Mutating a nanobody against a DUF2267 domain-containing protein

The target is a DUF2267 domain-containing protein from Actinomycetes.

Target sequence: MKYNEFIEAVAGRVGGSQDEAAVLAVAVLATLAERLTADEAHDLSSELPKALQGPLRGRRSRPAEAFGVDEFVRRVAERAGVGPDRARVGTRAVFATLHEAVSGGEFRDVVAQLPPEFADLIETVPRHTRAPG

Starting nanobody, numbered sequentially along the chain: QVQLVESGGGLVQAGGSLRLSCAASGSSISKYNMGWYRQAPGKQRELVAVIFSFGATIYADSVEGRSTISSDNAKNTVYLQLSSLKPEDTAVYYCNALRLSKDRPGGYDSYWGQGTQVTVSS

In silico complex, binder last:
Amino acid sequence: MKYNEFIEAVAGRVGGSQDEAAVLAVAVLATLAERLTADEAHDLSSELPKALQGPLRGRRSRPAEAFGVDEFVRRVAERAGVGPDRARVGTRAVFATLHEAVSGGEFRDVVAQLPPEFADLIETVPRHTRAPG
Amino acid sequence: QVQLVESGGGLVQAGGSLRLSCAASGSSISKYNMGWYRQAPGKQRELVAVIFSFGATIYADSVEGRSTISSDNAKNTVYLQLSSLKPEDTAVYYCNALRLSKDRPGGYDSYWGQGTQVTVSS
Repeated sequence: MKYNEFIEAVAGRVGGSQDEAAVLAVAVLATLAERLTADEAHDLSSELPKALQGPLRGRRSRPAEAFGVDEFVRRVAERAGVGPDRARVGTRAVFATLHEAVSGGEFRDVVAQLPPEFADLIETVPRHTRAPG
Repeated sequence: QVQLVESGGGLVQAGGSLRLSCAASGSSISKYNMGWYRQAPGKQRELVAVIFSFGATIYADSVEGRSTISSDNAKNTVYLQLSSLKPEDTAVYYCNALRLSKDRPGGYDSYWGQGTQVTVSS
């Protein structure tokens, strides 16, 4: 998936401009970089458009922070300059777009590092059912 | 509300380097997502790089690995360092400031400079 296609998919999901979609996408990716291990953030970034890899690759050798969905959404809202409801909508849109953009195995690896309370933001990956290969 | 003035363009040989500057006035750049865009004759304006207010950066594929965007809040200035320049980099380069719109909930306002010409000779 190319950069413009990724941003268009996010914009279509949030019902917003491409400017807003780009800010939301980068805000979510930068927040994921703090929540995931450095190795997982790097692996995720390798399956994204090159323009979107930077937000995930900036935190080498730092441990993953252990925060839940409310803190995740708060950080996205702060970074994007939007209210918490819009940040939640944007976070769902970016996860759905990531699910389309990356391999099923990579998306499952990301989800595996997130607490169960993220389930409402990640509606497309069943915990007990996996498609083969 | 913010005014942007680009500088540092000019004629350069292929393989050379330039540092573009975007001086802002009327507001602090720390409140904005600051970007560089370019437009070649007969083409649409395209992304070059963005530095977000929270410190993340993105780069277009065409300049990744040979460009660096940075900011200096004390000078209220954003820079774009370009290296290994190619004739395909010839364009007018525009600085952009983007932030949350006061008039449109959930929208963003965008402010542009007048541009600086970069010409890369072979």

All structures and binding outcomes here are computational predictions, and none has been measured.

The first mutant is I58Y, in the nanobody's CDR2, where the isoleucine rests against target Y3, A51 and P55. Predicted affinity falls sharply, and the starting design remains the baseline. The mutant cannot be placed reliably on the target, so its contacts are unknown. A tyrosine ring may simply be too large for the space among these residues.

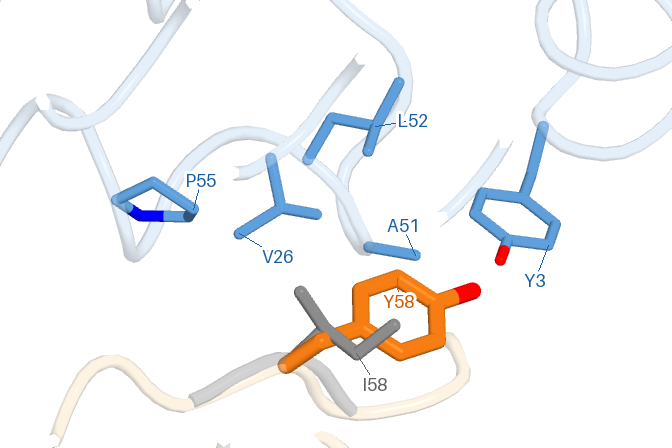
I58Y overlaid on the baseline pose, with the old side chain gray, the new one orange, and target residues including Y3, A51 and P55 blue. Dashes in these pictures mark polar contacts in a single prediction; the text follows the consensus of the predictions, so the two can differ.

F52R+Y108E changes two loops. F52 in CDR2 lies on target V23 and V26, while Y108 in CDR3 touches target E20 and V23 and hydrogen-bonds to the backbone of A80. The result is a large predicted loss, with no dependable binding mode. Charges are probably poor partners for the valines, and a glutamate could repel E20, but either mutation might be responsible.

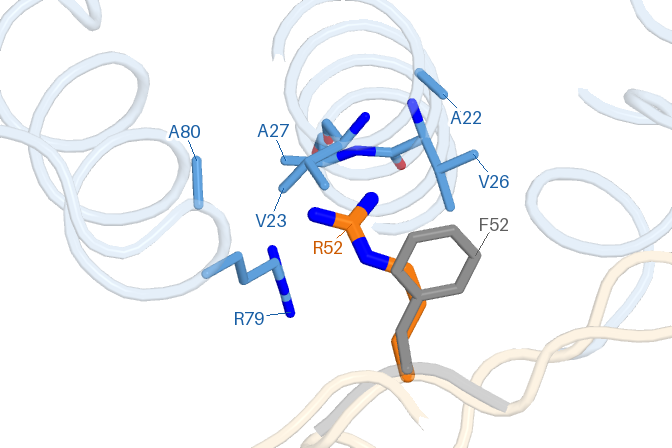
F52R overlaid on the baseline pose, near target A22, V23, V26 and R79.

F52L+Y108I puts aliphatic side chains in place of the same two rings, which share target V23. Computed binding goes far down, and the pose is again uncertain. Hydrophobicity alone seems insufficient, and at least one of these positions may need the reach and flat face of a ring.

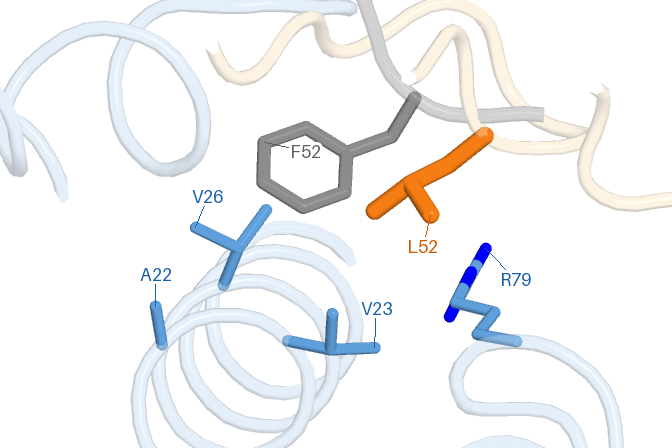
F52L with target A22, V23, V26 and R79.

Y108F removes only the hydroxyl from the tyrosine that meets target E20, V23 and the A80 backbone. Predicted affinity is lower. The phenylalanine sits against D19 and E20, having lost both the hydrogen bond and the V23 contact. The hydroxyl probably helps position the ring, and may also suit these acidic surroundings better than bare carbon does.

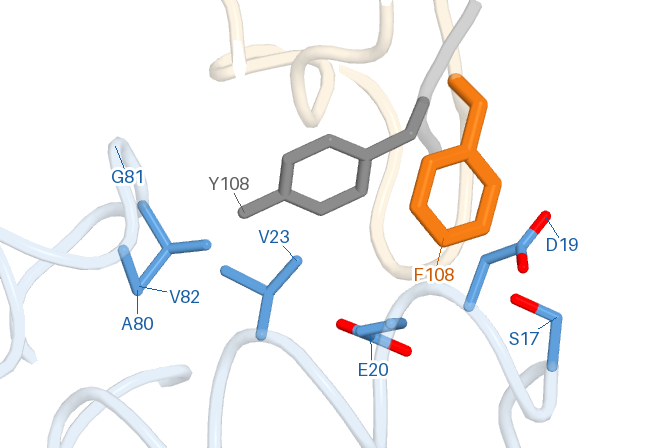
Y108F with target D19, E20, V23, A80 and their neighbours.

In F54D+L100F, the CDR2 residue F54 starts out against target V26, A27, A30 and R79, and the CDR3 residue L100 only grazes target G81. Predicted affinity drops steeply, leaving no trustworthy pose. An aspartate might pair with R79, but it would be costly to bury against valine and alanines. The effect of the added ring at 100 cannot be separated out.

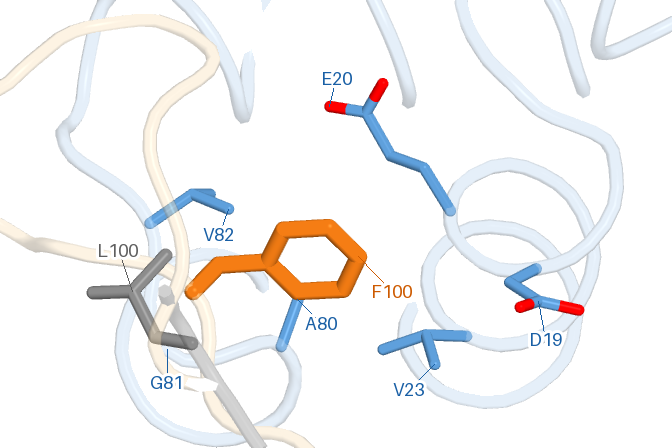
L100F with target E20, V23, G81, V82 and nearby residues.

F54I+T57N replaces the ring on that same target patch, along with a CDR2 threonine that brushes target G54 and P55. This brings a large predicted loss and no settled placement. F54 has far more contact to lose, which makes it the likelier cause, though the pair does not establish that.

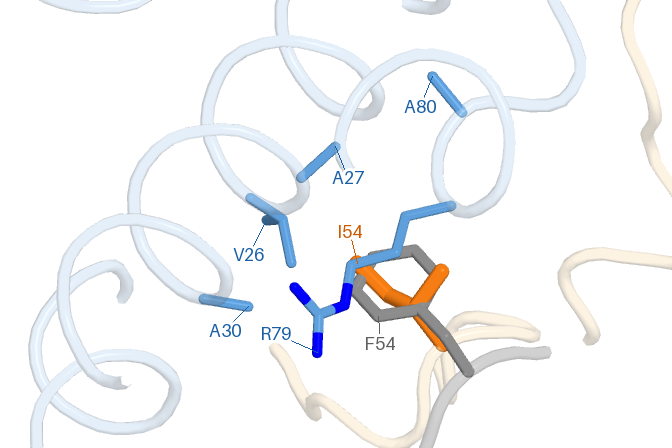
F54I with target V26, A27, A30, R79 and A80.

F54M, on its own, offers target V26, A27, A30 and R79 a flexible, nonpolar side chain. Computed binding goes down heavily, and the complex is no longer well defined. Small target side chains such as these alanines probably leave a shallow hollow that a rigid ring fills better than a narrow chain.

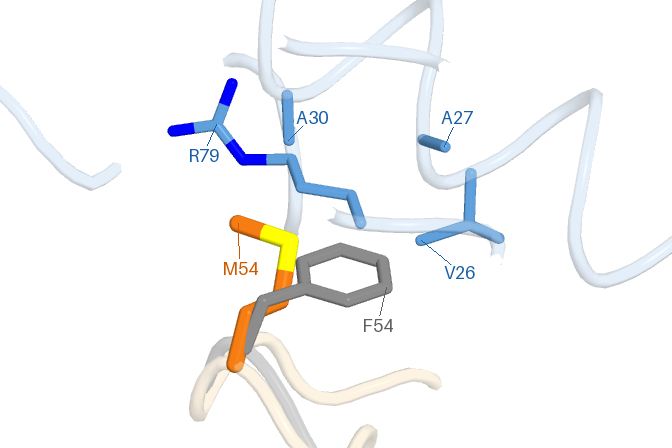
F54M overlaid on the baseline pose, beside target V26, A27, A30 and R79.

L100Q makes a polar residue of the CDR3 leucine that skims target G81. Predicted affinity rises, and this mutant becomes the baseline. The glutamine lies against target V82, a firmer contact than the leucine had. With the loop in this arrangement, it may be able to rest its carbons on the valine while keeping its amide near solvent.

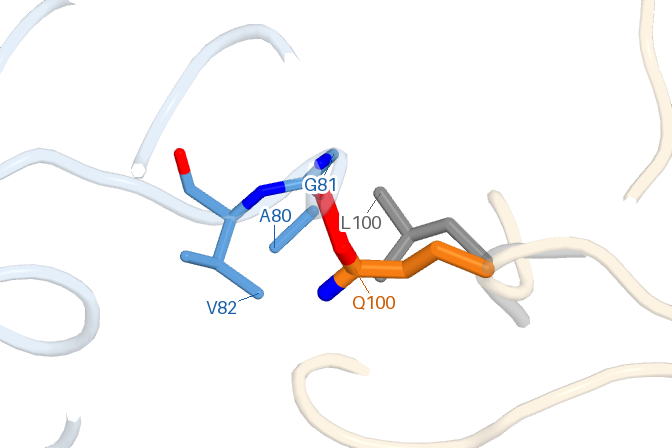
L100Q with target A80, G81 and V82.

F54I is now tested alone on the L100Q baseline, exchanging the ring over target V26, A27, A30 and R79 for a branched side chain. Predicted affinity is far lower, and no convincing pose emerges. So this mutation does not need T57N to do damage, probably because isoleucine is too short to cover the patch.

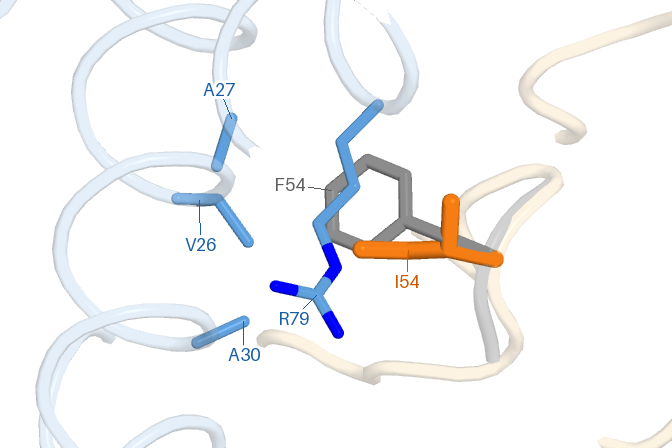
F54I overlaid on the baseline pose, beside target V26, A27, A30 and R79.

I58G strips away the side chain that meets target Y3, A51 and P55. A large predicted loss follows, with the nanobody's position left in doubt. Glycine would give up the nonpolar contact entirely and could also loosen the backbone at the end of CDR2.

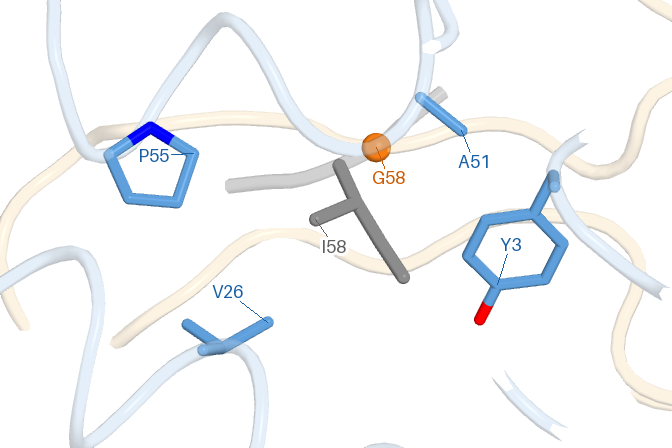
I58G with target Y3, V26, A51 and P55.

I58V shortens that isoleucine by a single carbon and keeps its branching. Computed binding goes down, though less than with glycine or tyrosine. The valine makes only glancing contact with target Y3, V26 and A51, and no longer holds P55. Together, the mutants at 58 suggest a closely sized site that isoleucine just fills.

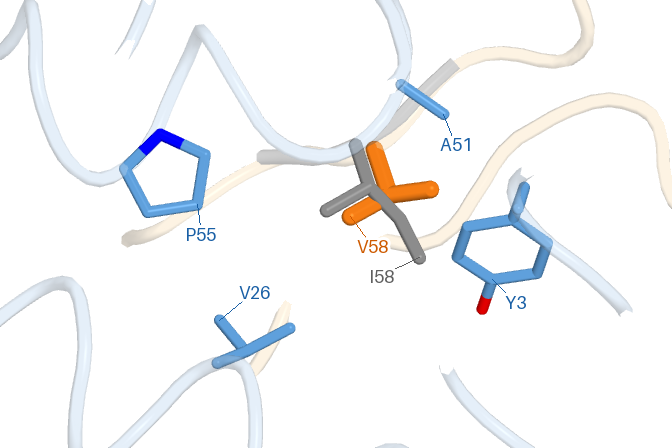
I58V with target Y3, V26, A51 and P55.

T57L+D109S combines a mutation at the CDR2 threonine that brushes target G54 and P55 with one at a CDR3 aspartate that has no lasting target contact. There is a predicted gain, and both join L100Q in the baseline. The contacts do not explain it, since L57 touches the same residues just as lightly and S109 remains unengaged. Removing a negative charge could help near target D19 and E20, but neither mutation can be credited alone.

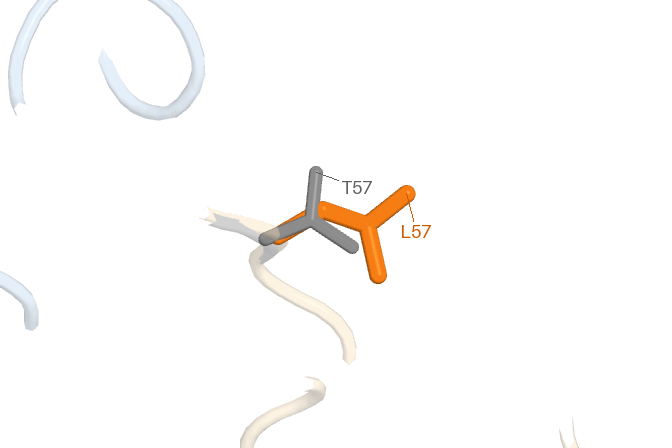
T57L, with no target residue close enough to be drawn.

G106N adds a side chain to a CDR3 glycine that lightly touches target E20. Predicted affinity is essentially unchanged, so the baseline keeps its glycine. The asparagine does reach target R86, but contact with a flexible, probably exposed arginine may be worth little.

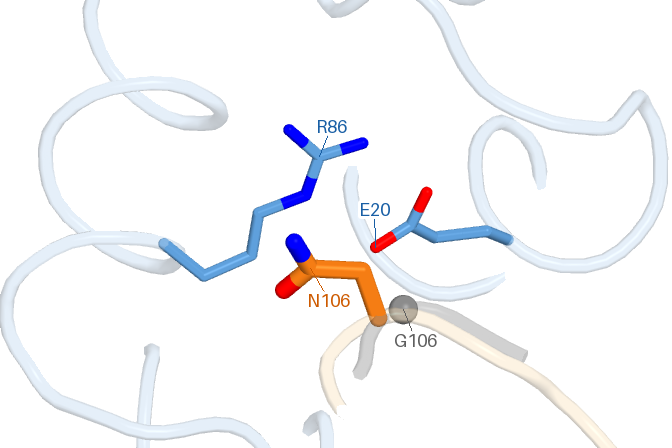
G106N with target E20 and R86.

L98A trims the CDR3 leucine that leans on target D19. Predicted affinity falls a long way. The alanine keeps no consistent contact with the target. Leucine against aspartate looks like an unremarkable pairing, so the size of the loss suggests that L98 may also support the shape of CDR3.

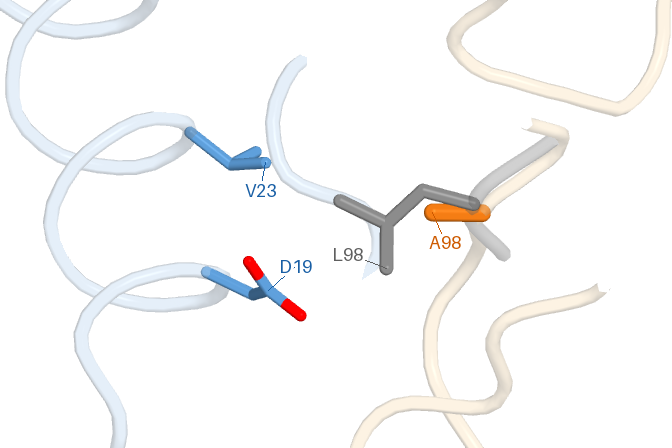
L98A with target D19 and V23.

F54Y+G106Q adds a hydroxyl to the ring on target V26, A27, A30 and R79, and a side chain to the glycine beside target E20. Predicted affinity is lower. Y54 hydrogen-bonds to the A27 backbone and keeps R79 but loses V26 and A30, while Q106 reaches R86. Because asparagine at 106 makes that contact harmlessly, I suspect the tyrosine, whose hydrogen bond may not repay the lost nonpolar contact. The pair does not isolate it, however.

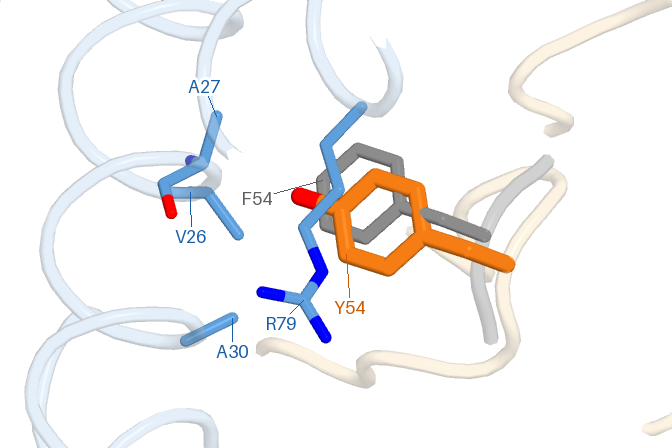
F54Y with target V26, A27, A30 and R79.

F54Q presents an amide to target V26, A27, A30 and R79 in place of the phenyl ring. Computed binding goes sharply down, and the pose cannot be trusted. Glutamine lacks the ring's broad face and is polar as well, which probably makes it a poor match for this mostly nonpolar patch.

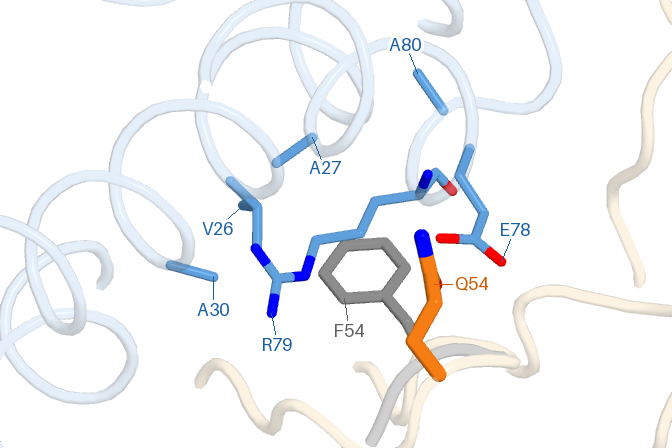
F54Q overlaid on the baseline pose, near target V26, A27, A30, E78 and R79.

Q100L restores the original leucine, now alongside T57L+D109S. In this baseline the glutamine rests on target G81. Predicted affinity rises, and the reversion is kept. L100 now contacts target E20, V23 and V82, and the rest of CDR3 shifts too. Nanobody K102 meets target G81 and V82, and the G106 backbone hydrogen-bonds to target E20. Y108 gives up E20, V23 and its A80 hydrogen bond, and lies against target S17 and D19. Leucine seems to take over the nonpolar spot that the tyrosine held. Since glutamine is favored before T57L+D109S and leucine after, the preference at 100 apparently depends on how the loop sits.

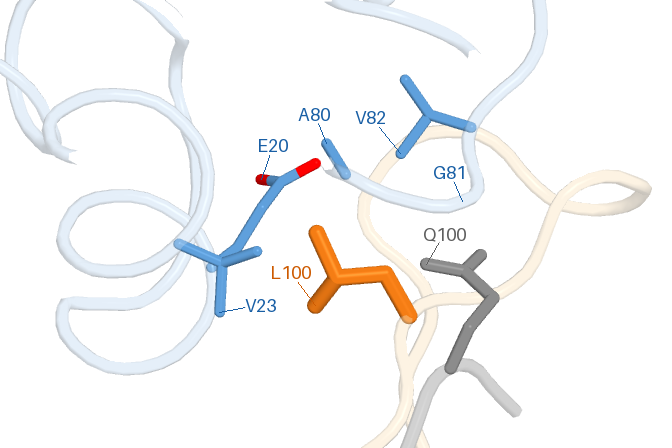
Q100L with target E20, V23, A80, G81 and V82.

This is the best design of the run. It differs from the start only by T57L+D109S, yet its predicted affinity is far higher, and the complex is modelled with confidence.

Final nanobody sequence: QVQLVESGGGLVQAGGSLRLSCAASGSSISKYNMGWYRQAPGKQRELVAVIFSFGALIYADSVEGRSTISSDNAKNTVYLQLSSLKPEDTAVYYCNALRLSKDRPGGYSSYWGQGTQVTVSS

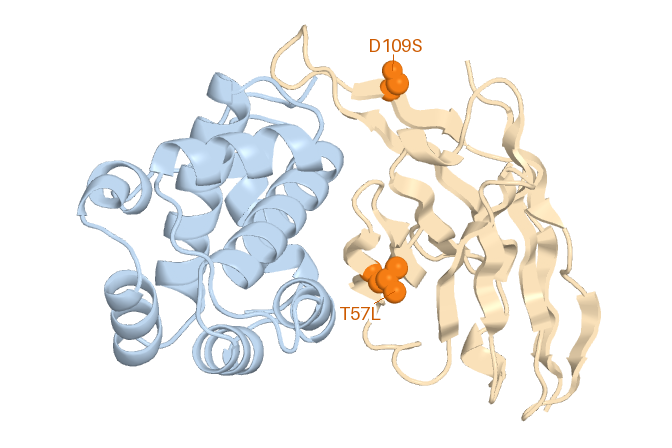
The whole final complex, with the target pale blue, the nanobody pale orange, and the L57 and S109 side chains as orange spheres.

The predictions favor a binder that covers the target's nonpolar helical surface with closely fitted side chains. In CDR2, that means phenylalanine at 54 over target V26, A27, A30 and R79, and isoleucine at 58 against target Y3, A51 and P55. F52 on target V23 and V26 also looks worth keeping, although it is only ever mutated together with Y108. Framework residues L47 and D61 contact target Y3 and K50 but are untested.

In CDR3, the predictions favor leucine at 98 beside target D19, and tyrosine over phenylalanine at 108, at least in the starting loop arrangement. With L57 and S109 present as a pair, they favor leucine at 100, reaching target V23 and V82. Position 106 tolerates asparagine as well as glycine in the background tested.

The changes to avoid are non-aromatic residues at 54, larger or smaller ones at 58, trimming L98, and replacing the rings at 52 and 108 together. An added hydrogen bond or a new contact at the edge of the interface is not enough by itself to raise predicted affinity.